Engineer: What surface does this binder cover on the ferric uptake regulation protein?

Target: MSKLQLNTAALSPTAPIPPISGQTLTRTLLLFIFRPIPNSHHPLDNSAAKDILVEYLKQKKLRPTKERFLLLNEIMRTNGHFDADRLFATVNARGSNVSRATVYNTLDLLVDCGLVSRYRFGENHSRFEKAFGRPRHDHLICLECGDIIEFVNQKLEKIQEEVCSEQKFKPHNSTLQIFGVCAKCQSKKKHQ

Starting binder: PPGYTRLHRLQHMVEMRKLREVVNEEGLEEVRELDEAFERFGRGELTYAEYEREKQRILDRLAQ

Predicted structure:
Amino acid sequence: MSKLQLNTAALSPTAPIPPISGQTLTRTLLLFIFRPIPNSHHPLDNSAAKDILVEYLKQKKLRPTKERFLLLNEIMRTNGHFDADRLFATVNARGSNVSRATVYNTLDLLVDCGLVSRYRFGENHSRFEKAFGRPRHDHLICLECGDIIEFVNQKLEKIQEEVCSEQKFKPHNSTLQIFGVCAKCQSKKKHQ
Amino acid sequence: PPGYTRLHRLQHMVEMRKLREVVNEEGLEEVRELDEAFERFGRGELTYAEYEREKQRILDRLAQ
């Protein structure tokens, strides 16, 4: 007997093909509820990120404005790092009429709920990337131009695992950031 | 303080709200087990990877 009840009102209007067996239907329903965070093969379907933002706004008793979801959609379509000015310019180039204040306030919301990560760069600049649906990676950060180079290195990951194991430490998360000067900036500044 | 991030908590809340709308009496134990697994993750008794494996084990039982 299935441990899940079927609500035809919840499934029938949107289901393209009705399941034939109770086991198949139950498994399909669980995959729909517990969908993994979207990755590179589903970049246009941000329903999981939207659901997260809806829940966050509900808990904070904040209004679910169109601008907040418009900015979320644009961020989920963005690969790599961006700053607030780039996001503002991109959204306005698409014909949206979003103020800078709305962009900054929405980024603060998205960082607070964990959908976006913020990295400080230099004294007066923040860089952002979507945190939702991204595998762990590390950064080289140029202090002169602000270029951010993402990398993954398996030997470095193994060393971190060994250190944690030796200390009987259970890691939850790790982020390595290396600050320096990129090759382009080095060739522009030929100092002795 | 909990061992999970805010995103982990929000995701769990969304998933459990949807699950509770469809589970019947025979799945109620699995619902409690999912909440307990998440609480163990929050208390630091499970790593995220251990929590995800336990979660999948419980979900497999719900699919029976």
């Amino acid at each position: 007997m299935s441990k899940l009840q079927l609500n035809t009102a919840a499934l029938s209007p949107t289901a393209p093909i009705p399941p034939i067996s109770g086991q198949t239907l139950t498994r399909t329903l669980l995959l729909f509820i517990f969908r993994p965070i979207p990755n590179s093969h589903h970049p246009l379907d941000n329903s999981a990120a939207k659901d997260i933002l809806v829940e966050y706004l509900k808990q904070k008793k904040l209004r679910p404005t169109k601008e907040r979801f418009l900015l979320l959609n644009e961020i989920m379509r963005t690969n790599g790092h961006f700053d607030a000015d780039r996001l503002f310019a991109t959204v306005n180039a698409r014909g949206s009429n979003v103020s800078r204040a709305t962009v900054y306030n929405t980024l603060d919301l998205l960082v607070d709920c964990g959908l976006v990560s913020r990295y400080r760069f230099g004294e007066n600049h923040s860089r952002f990337e979507k945190a939702f649906g991204r595998p762990r990676h590390d950064h080289l950060i140029c202090l002169e131009c602000g270029d951010i180079i993402e990398f993954v290195n398996q030997k470095l990951e193994k060393i971190q695992e060994e250190v944690c194991s030796e200390q009987k430490f259970k890691p939850h998360n790790s982020t390595l950031q290396i600050f320096g000067v990129c090759a382009k900036c080095q060739s522009k500044k030929k100092h002795q | 303080p909990p061992g999970y991030t805010r995103l982990h908590r929000l995701q769990h809340m969304v998933e459990m709200r949807k699950l509770r709308e469809v589970v019947n009496e025979e799945g109620l134990e699995e619902v409690r087990e999912l909440d307990e697994a998440f609480e163990r993750f929050g208390r630091g008794e499970l790593t995220y990877a251990e929590y995800e494996r336990e979660k999948q084990r419980i979900l497999d039982r719900l699919a029976q």

Analyst: Mainly a hydrophobic stretch around target I33, F34, I52 and C113, bordered by acidic D51, E55 and D112. The binder's first helix lies along it, and the following loop meets the target's N-terminus. All structures and binding outcomes here are computed estimates, not measurements. Each step is compared with the template, the best design so far.

Engineer: What happens to binding if we go with Q11V?

Analyst: It's predicted to stay roughly unchanged. Valine keeps glutamine's contact with target I37 and adds I52, so this first-helix site seems to accept a hydrophobic side chain. The template stays.

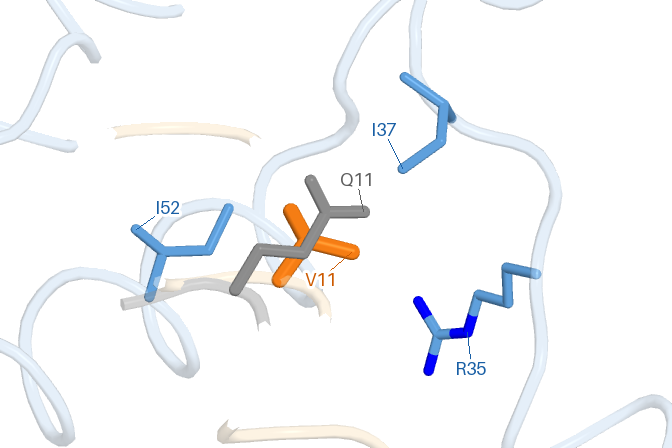
Q11V near target R35, I37 and I52, with the old side chain gray, the new orange and target residues blue. These views use one predicted model apiece and draw its polar contacts as dashes; the text goes by what most predictions agree on, which may be fewer bonds.

Engineer: Characterise the effect of L7Q+E15Q+K18L.

Analyst: Very unfavourable in the prediction, with no reliable pose. In the template's first helix, L7 rests against target I52, G114 and L115, E15 touches target F34, and K18 pairs with target D51. Losing hydrophobic packing or charge could explain it, but no single mutation can be blamed.

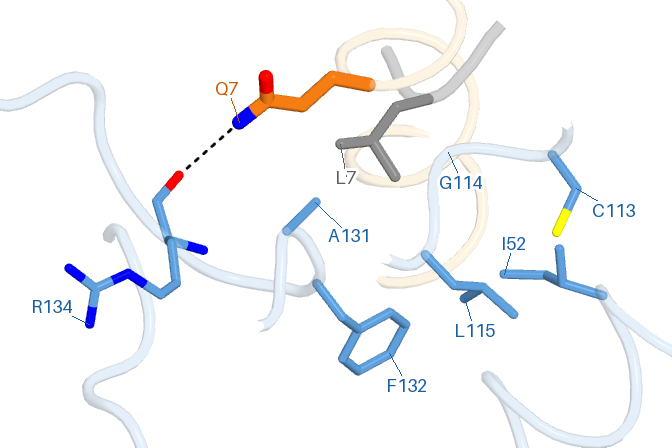
L7Q near target I52, G114 and L115.

Engineer: Does L19F tend to improve or spoil binding?

Analyst: Neither, by the prediction. The larger ring keeps target F34 and reaches L25 and L30, but the pose shifts and binder V22 and N24 lose hydrogen bonds to the target's N-terminus. Gains and losses may cancel, and leucine stays.

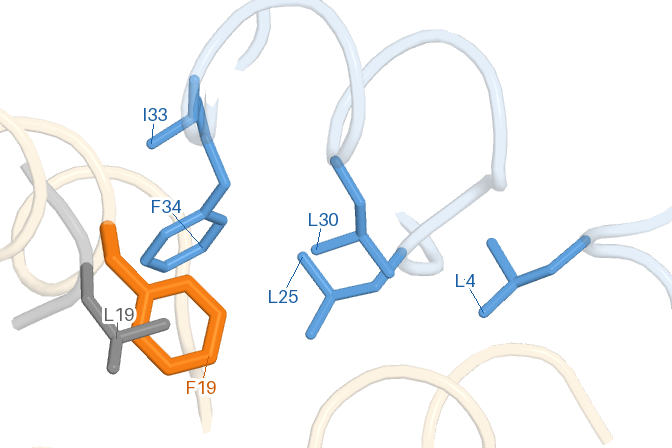
L19F near target L25, L30 and F34.

Engineer: Suppose L10A+M13E+E26D were present. Would this be a poorer binder?

Analyst: Yes, it's predicted to be poorer, and its placement is uncertain. Alanine probably can't fill L10's space against target I52, Y56 and C113. However, M13's contact with target Q59 and E26's with target K3 are also at stake, so the cause is unresolved.

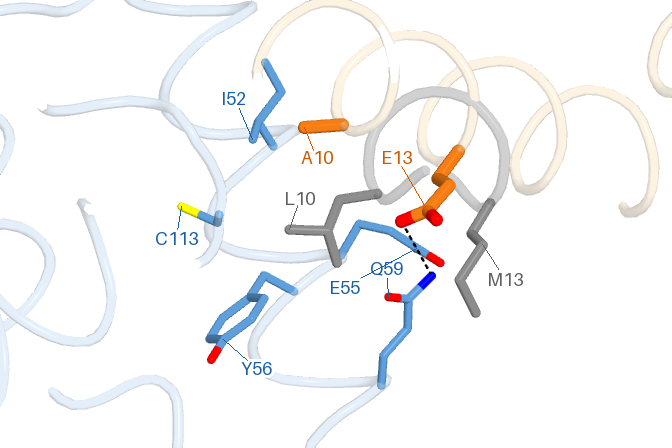
L10A+M13E near target I52, E55, Y56, Q59 and C113.

Engineer: If the K18M variant were made, would it lose grip?

Analyst: Yes, its predicted grip loosens sharply, leaving no dependable pose. Lysine lies against target I33 and forms a salt bridge with D51. Methionine is similarly long but uncharged, which suggests the positive charge matters.

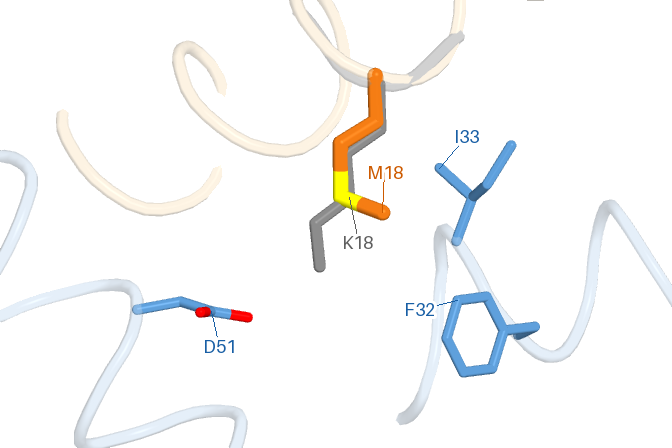
K18M laid onto the template's pose, near target F32, I33 and D51.

Engineer: How would L46M change the interaction?

Analyst: It likely wouldn't, according to the model. Neither side chain at this binder loop position touches the target consistently. The template stands.

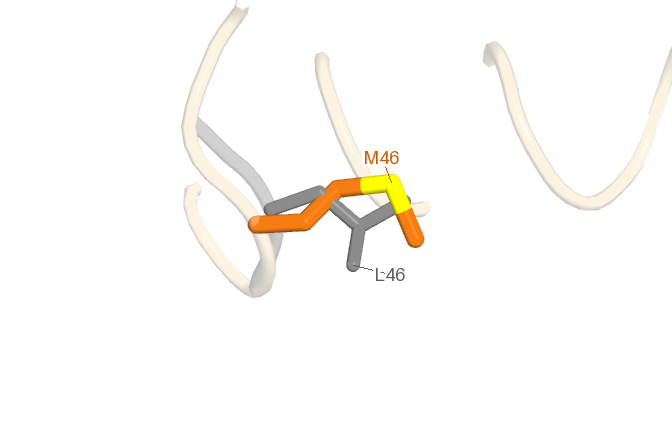
L46M, with the old binder laid onto the new pose and no target residue nearby.

Engineer: What happens with G27H?

Analyst: Predicted binding hardly moves. This second-helix glycine only grazes target K3, whereas histidine meets target L25. But the pose shifts and binder residues 22 to 24 lose some N-terminal contacts, perhaps offsetting the gain. Glycine stays.

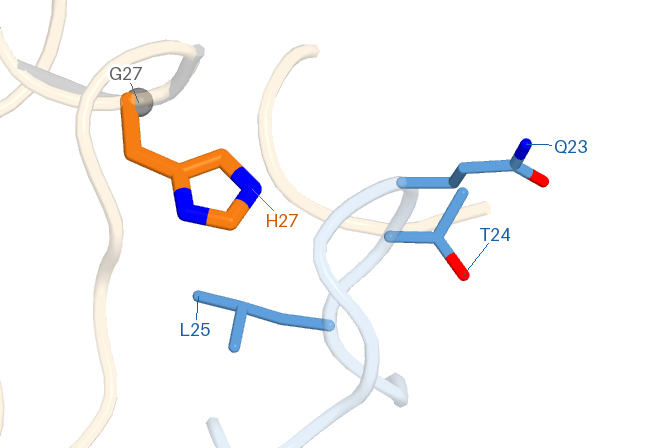
G27H near target Q23, T24 and L25, with the old binder laid onto the new pose.

Engineer: How would you characterise V14K?

Analyst: Predicted binding suffers badly, and no convincing pose emerges. Valine sits mid-helix against target D51 and E55. Those acids might seem to invite lysine, but the space probably suits only a compact side chain.

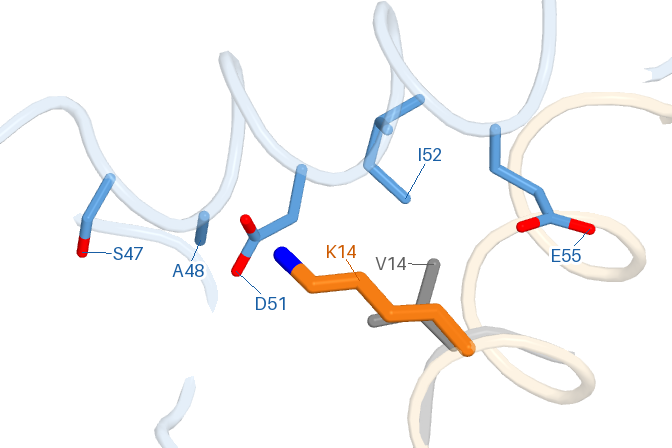
V14K laid onto the template's pose, near target D51, I52 and E55.

Engineer: Does R6P help or hurt?

Analyst: The prediction suggests neither. Proline keeps contact with target C113 and gives up the salt bridge to D112, but also removes a positive charge near target K60. Helices often tolerate proline near their start, as here. R6 remains.

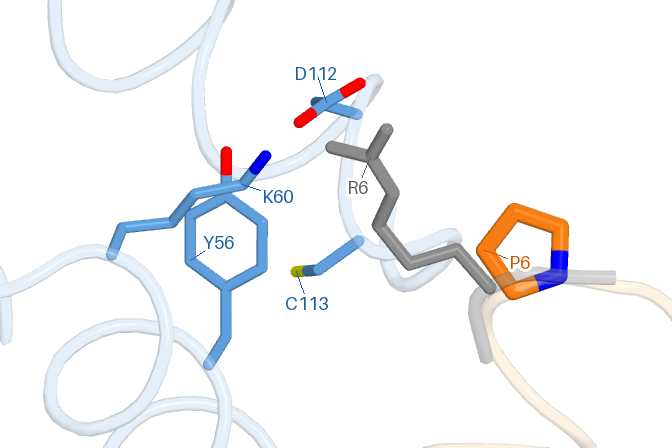
R6P near target K60, D112 and C113.

Engineer: Would R61S make a poorer binder?

Analyst: No, it's modelled as about equally good. This third-helix arginine only brushes target K3 and serine makes no lasting contact, so little seems at stake. The template is unchanged.

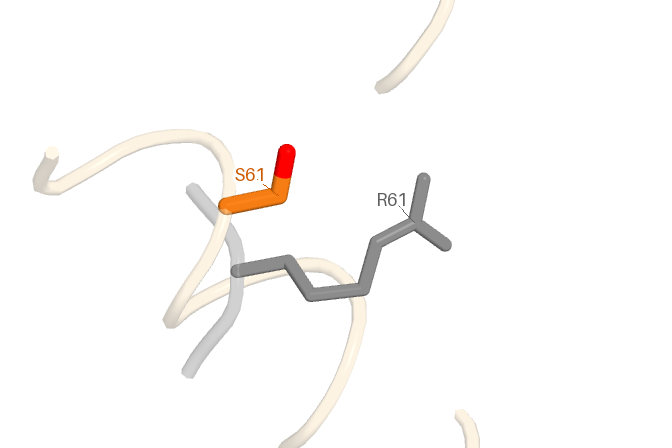
R61S, with no target residue close enough to draw.

Engineer: Would the E15D variant lose grip?

Analyst: No, its predicted grip tightens. Aspartate keeps target F34, adds I33 and forms a salt bridge with R35. Binder H8 and Q11 also gain hydrogen bonds to the target backbone at P38 and P36. The shorter acid may let the helix settle closer to this loop. This becomes the template.

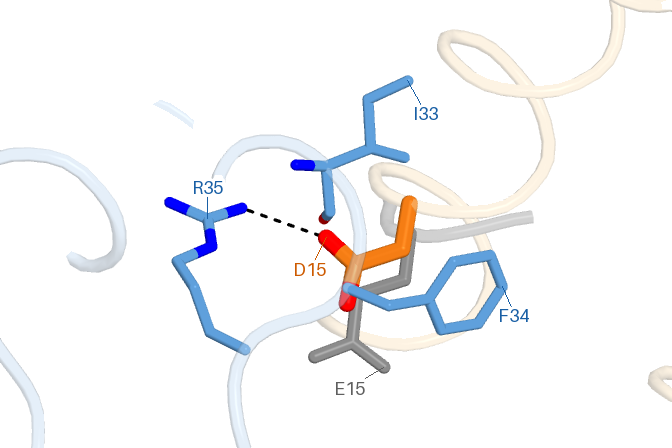
E15D near target I33, F34 and R35.

Engineer: How would L10N+E21D+E30K change the interaction?

Analyst: It's expected to weaken greatly, with no trustworthy pose. Polar asparagine replaces the leucine lying against target I52, Y56 and C113, and E30K reverses a charge paired with target K3. Either could hurt. Binder E21 hardly reaches target Q5, but the three effects can't be separated.

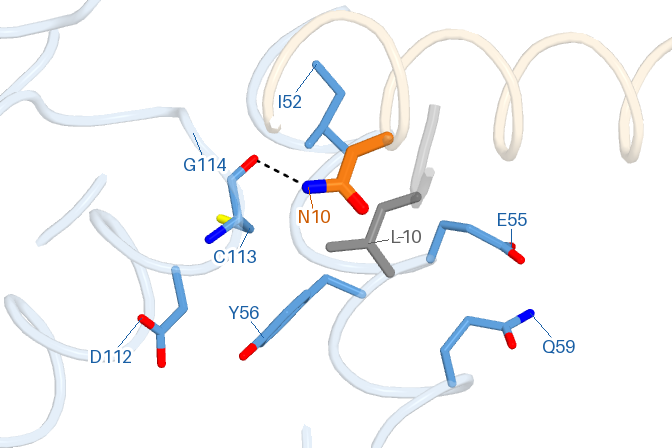
L10N near target I52, E55, Y56 and C113.

Engineer: What if we go with K18R?

Analyst: Predicted binding improves. Arginine retains the salt bridge to target D51 and the packing on I33, and adds hydrogen bonds to the backbone of target F32 and I33. Its broad guanidinium group can serve several partners at once, apparently outweighing the continued proximity of target R35. The template now carries E15D+K18R.

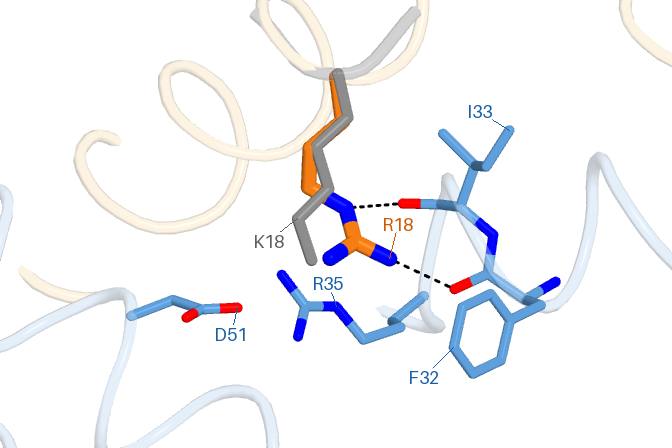
K18R near target F32, I33, R35 and D51.

Engineer: Characterise the effect of E26W.

Analyst: Strongly unfavourable, as modelled. The second-helix glutamate lies against target K3, while tryptophan meets target L29 in a different pose. The bulky ring may favour a poorer arrangement, though the contacts don't establish why.

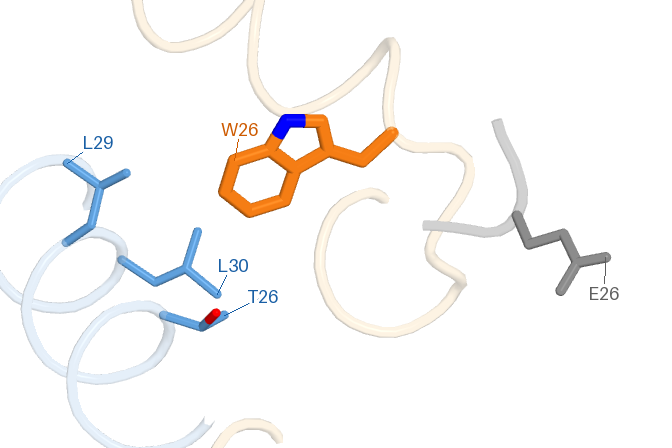
E26W near target T26, L29 and L30, with the old binder laid onto the new pose.

Engineer: Does Q11N tend to improve binding or spoil it?

Analyst: It's predicted to spoil it severely. In this template, glutamine hydrogen-bonds to the backbone of target R35 and P36 and packs against I37 and I52. Asparagine merely skims I52, and binder L7 and H8 lose contacts with target P38. Since valine was tolerated earlier, asparagine may be both too short for the hydrogen bonds and too polar to compensate by packing.

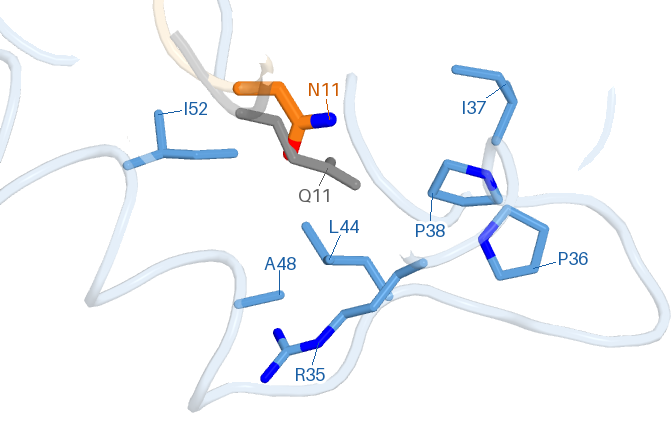
Q11N near target R35, P36, I37 and I52.

Engineer: Suppose N24T were present. Would binding be poorer?

Analyst: No, it's predicted to be about as good. Threonine preserves this loop's hydrogen bonds to target S2 and K3, adds another to K3, and still lies along L4 and Q5. Either small polar residue seems adequate, and N24 stays.

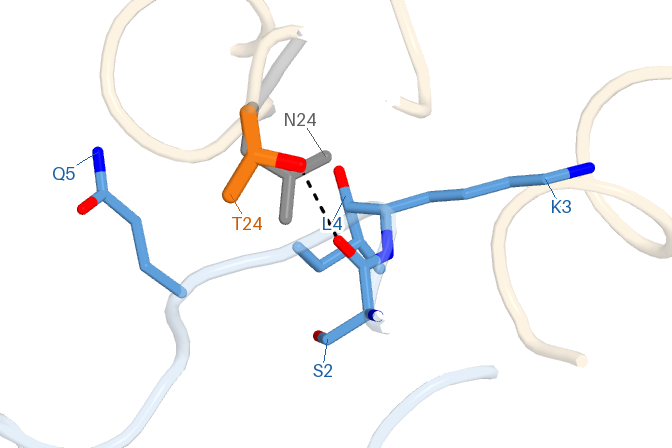
N24T near target S2, K3, L4 and Q5.

Engineer: Would D15W+G27L+L62P loosen the grip?

Analyst: Yes, drastically in the prediction. The pose shifts, and tryptophan trades the salt bridge to target R35 for packing on P13, L29, F32 and I33. Binder L27 just grazes target T26. Proline loses L62's contacts with target K3, L4 and L30 and may disturb the third helix. Any of these could contribute.

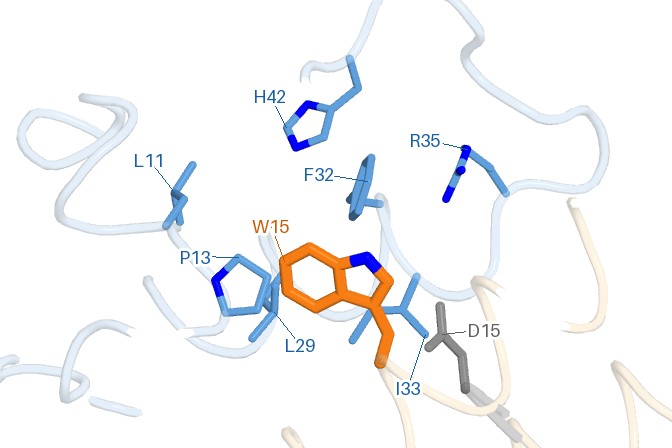
D15W near target P13, L29, F32, I33 and R35.

Engineer: How would Y4F+Q11L+M13R change the interaction?

Analyst: It's predicted to strengthen it, so this becomes the template. Binder R13 swaps methionine's contact with target Q59 for a salt bridge to E55. Binder L11 gives up glutamine's hydrogen bonds and its contact with target I37, but keeps I52, a natural partner for leucine. Binder position 4 has no consistent contact either way. The new charge pair is a plausible contributor, but no variant isolates it.

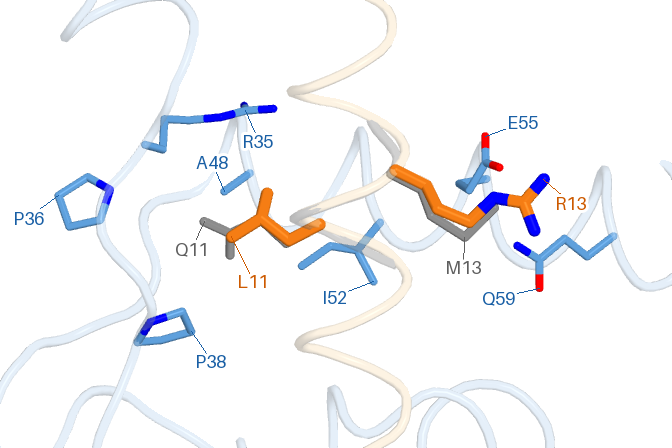
Q11L+M13R near target R35, P36, I52, E55 and Q59.

Engineer: Which design comes out best overall?

Analyst: The one carrying Y4F+Q11L+M13R+E15D+K18R. It has a confidently modelled interface and is predicted to bind far better than the start.

Final binder: PPGFTRLHRLLHRVDMRRLREVVNEEGLEEVRELDEAFERFGRGELTYAEYEREKQRILDRLAQ

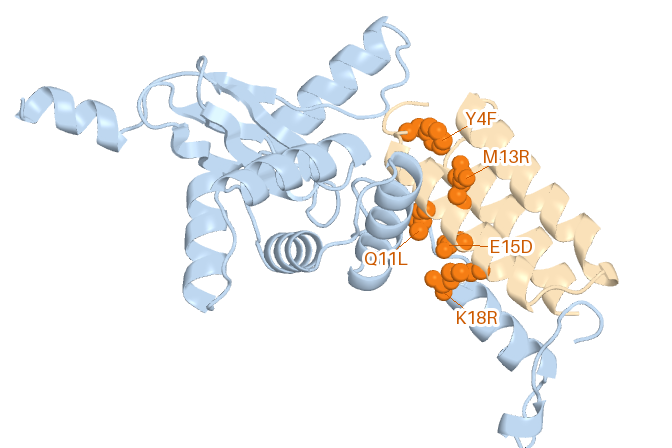
The final complex, with the target pale blue, the binder pale orange and side chains that differ from the start as orange spheres.

Engineer: So what does this target want from a binder?

Analyst: The predictions favour a first helix that combines hydrophobic packing with well-placed charges. The clearest preferences are arginine at binder 18 for target D51 and the nearby backbone, aspartate at 15 for target R35, and compact valine at 14. Binder 11 accommodates leucine, valine or glutamine beside target I52. Leucines at 7 and 10 cover the patch around target I52 and C113, and arginine at 13 pairs with target E55, though those three positions changed only in combinations. At the far end, the models support a small polar residue at binder 24 along the target's N-terminal backbone, with E26 and E30 beside target K3.

They argue against an uncharged residue at binder 18, lysine at 14, asparagine at 11 and tryptophan at 26. Extra hydrophobic contact brings no predicted gain where it shifts the pose away from existing hydrogen bonds.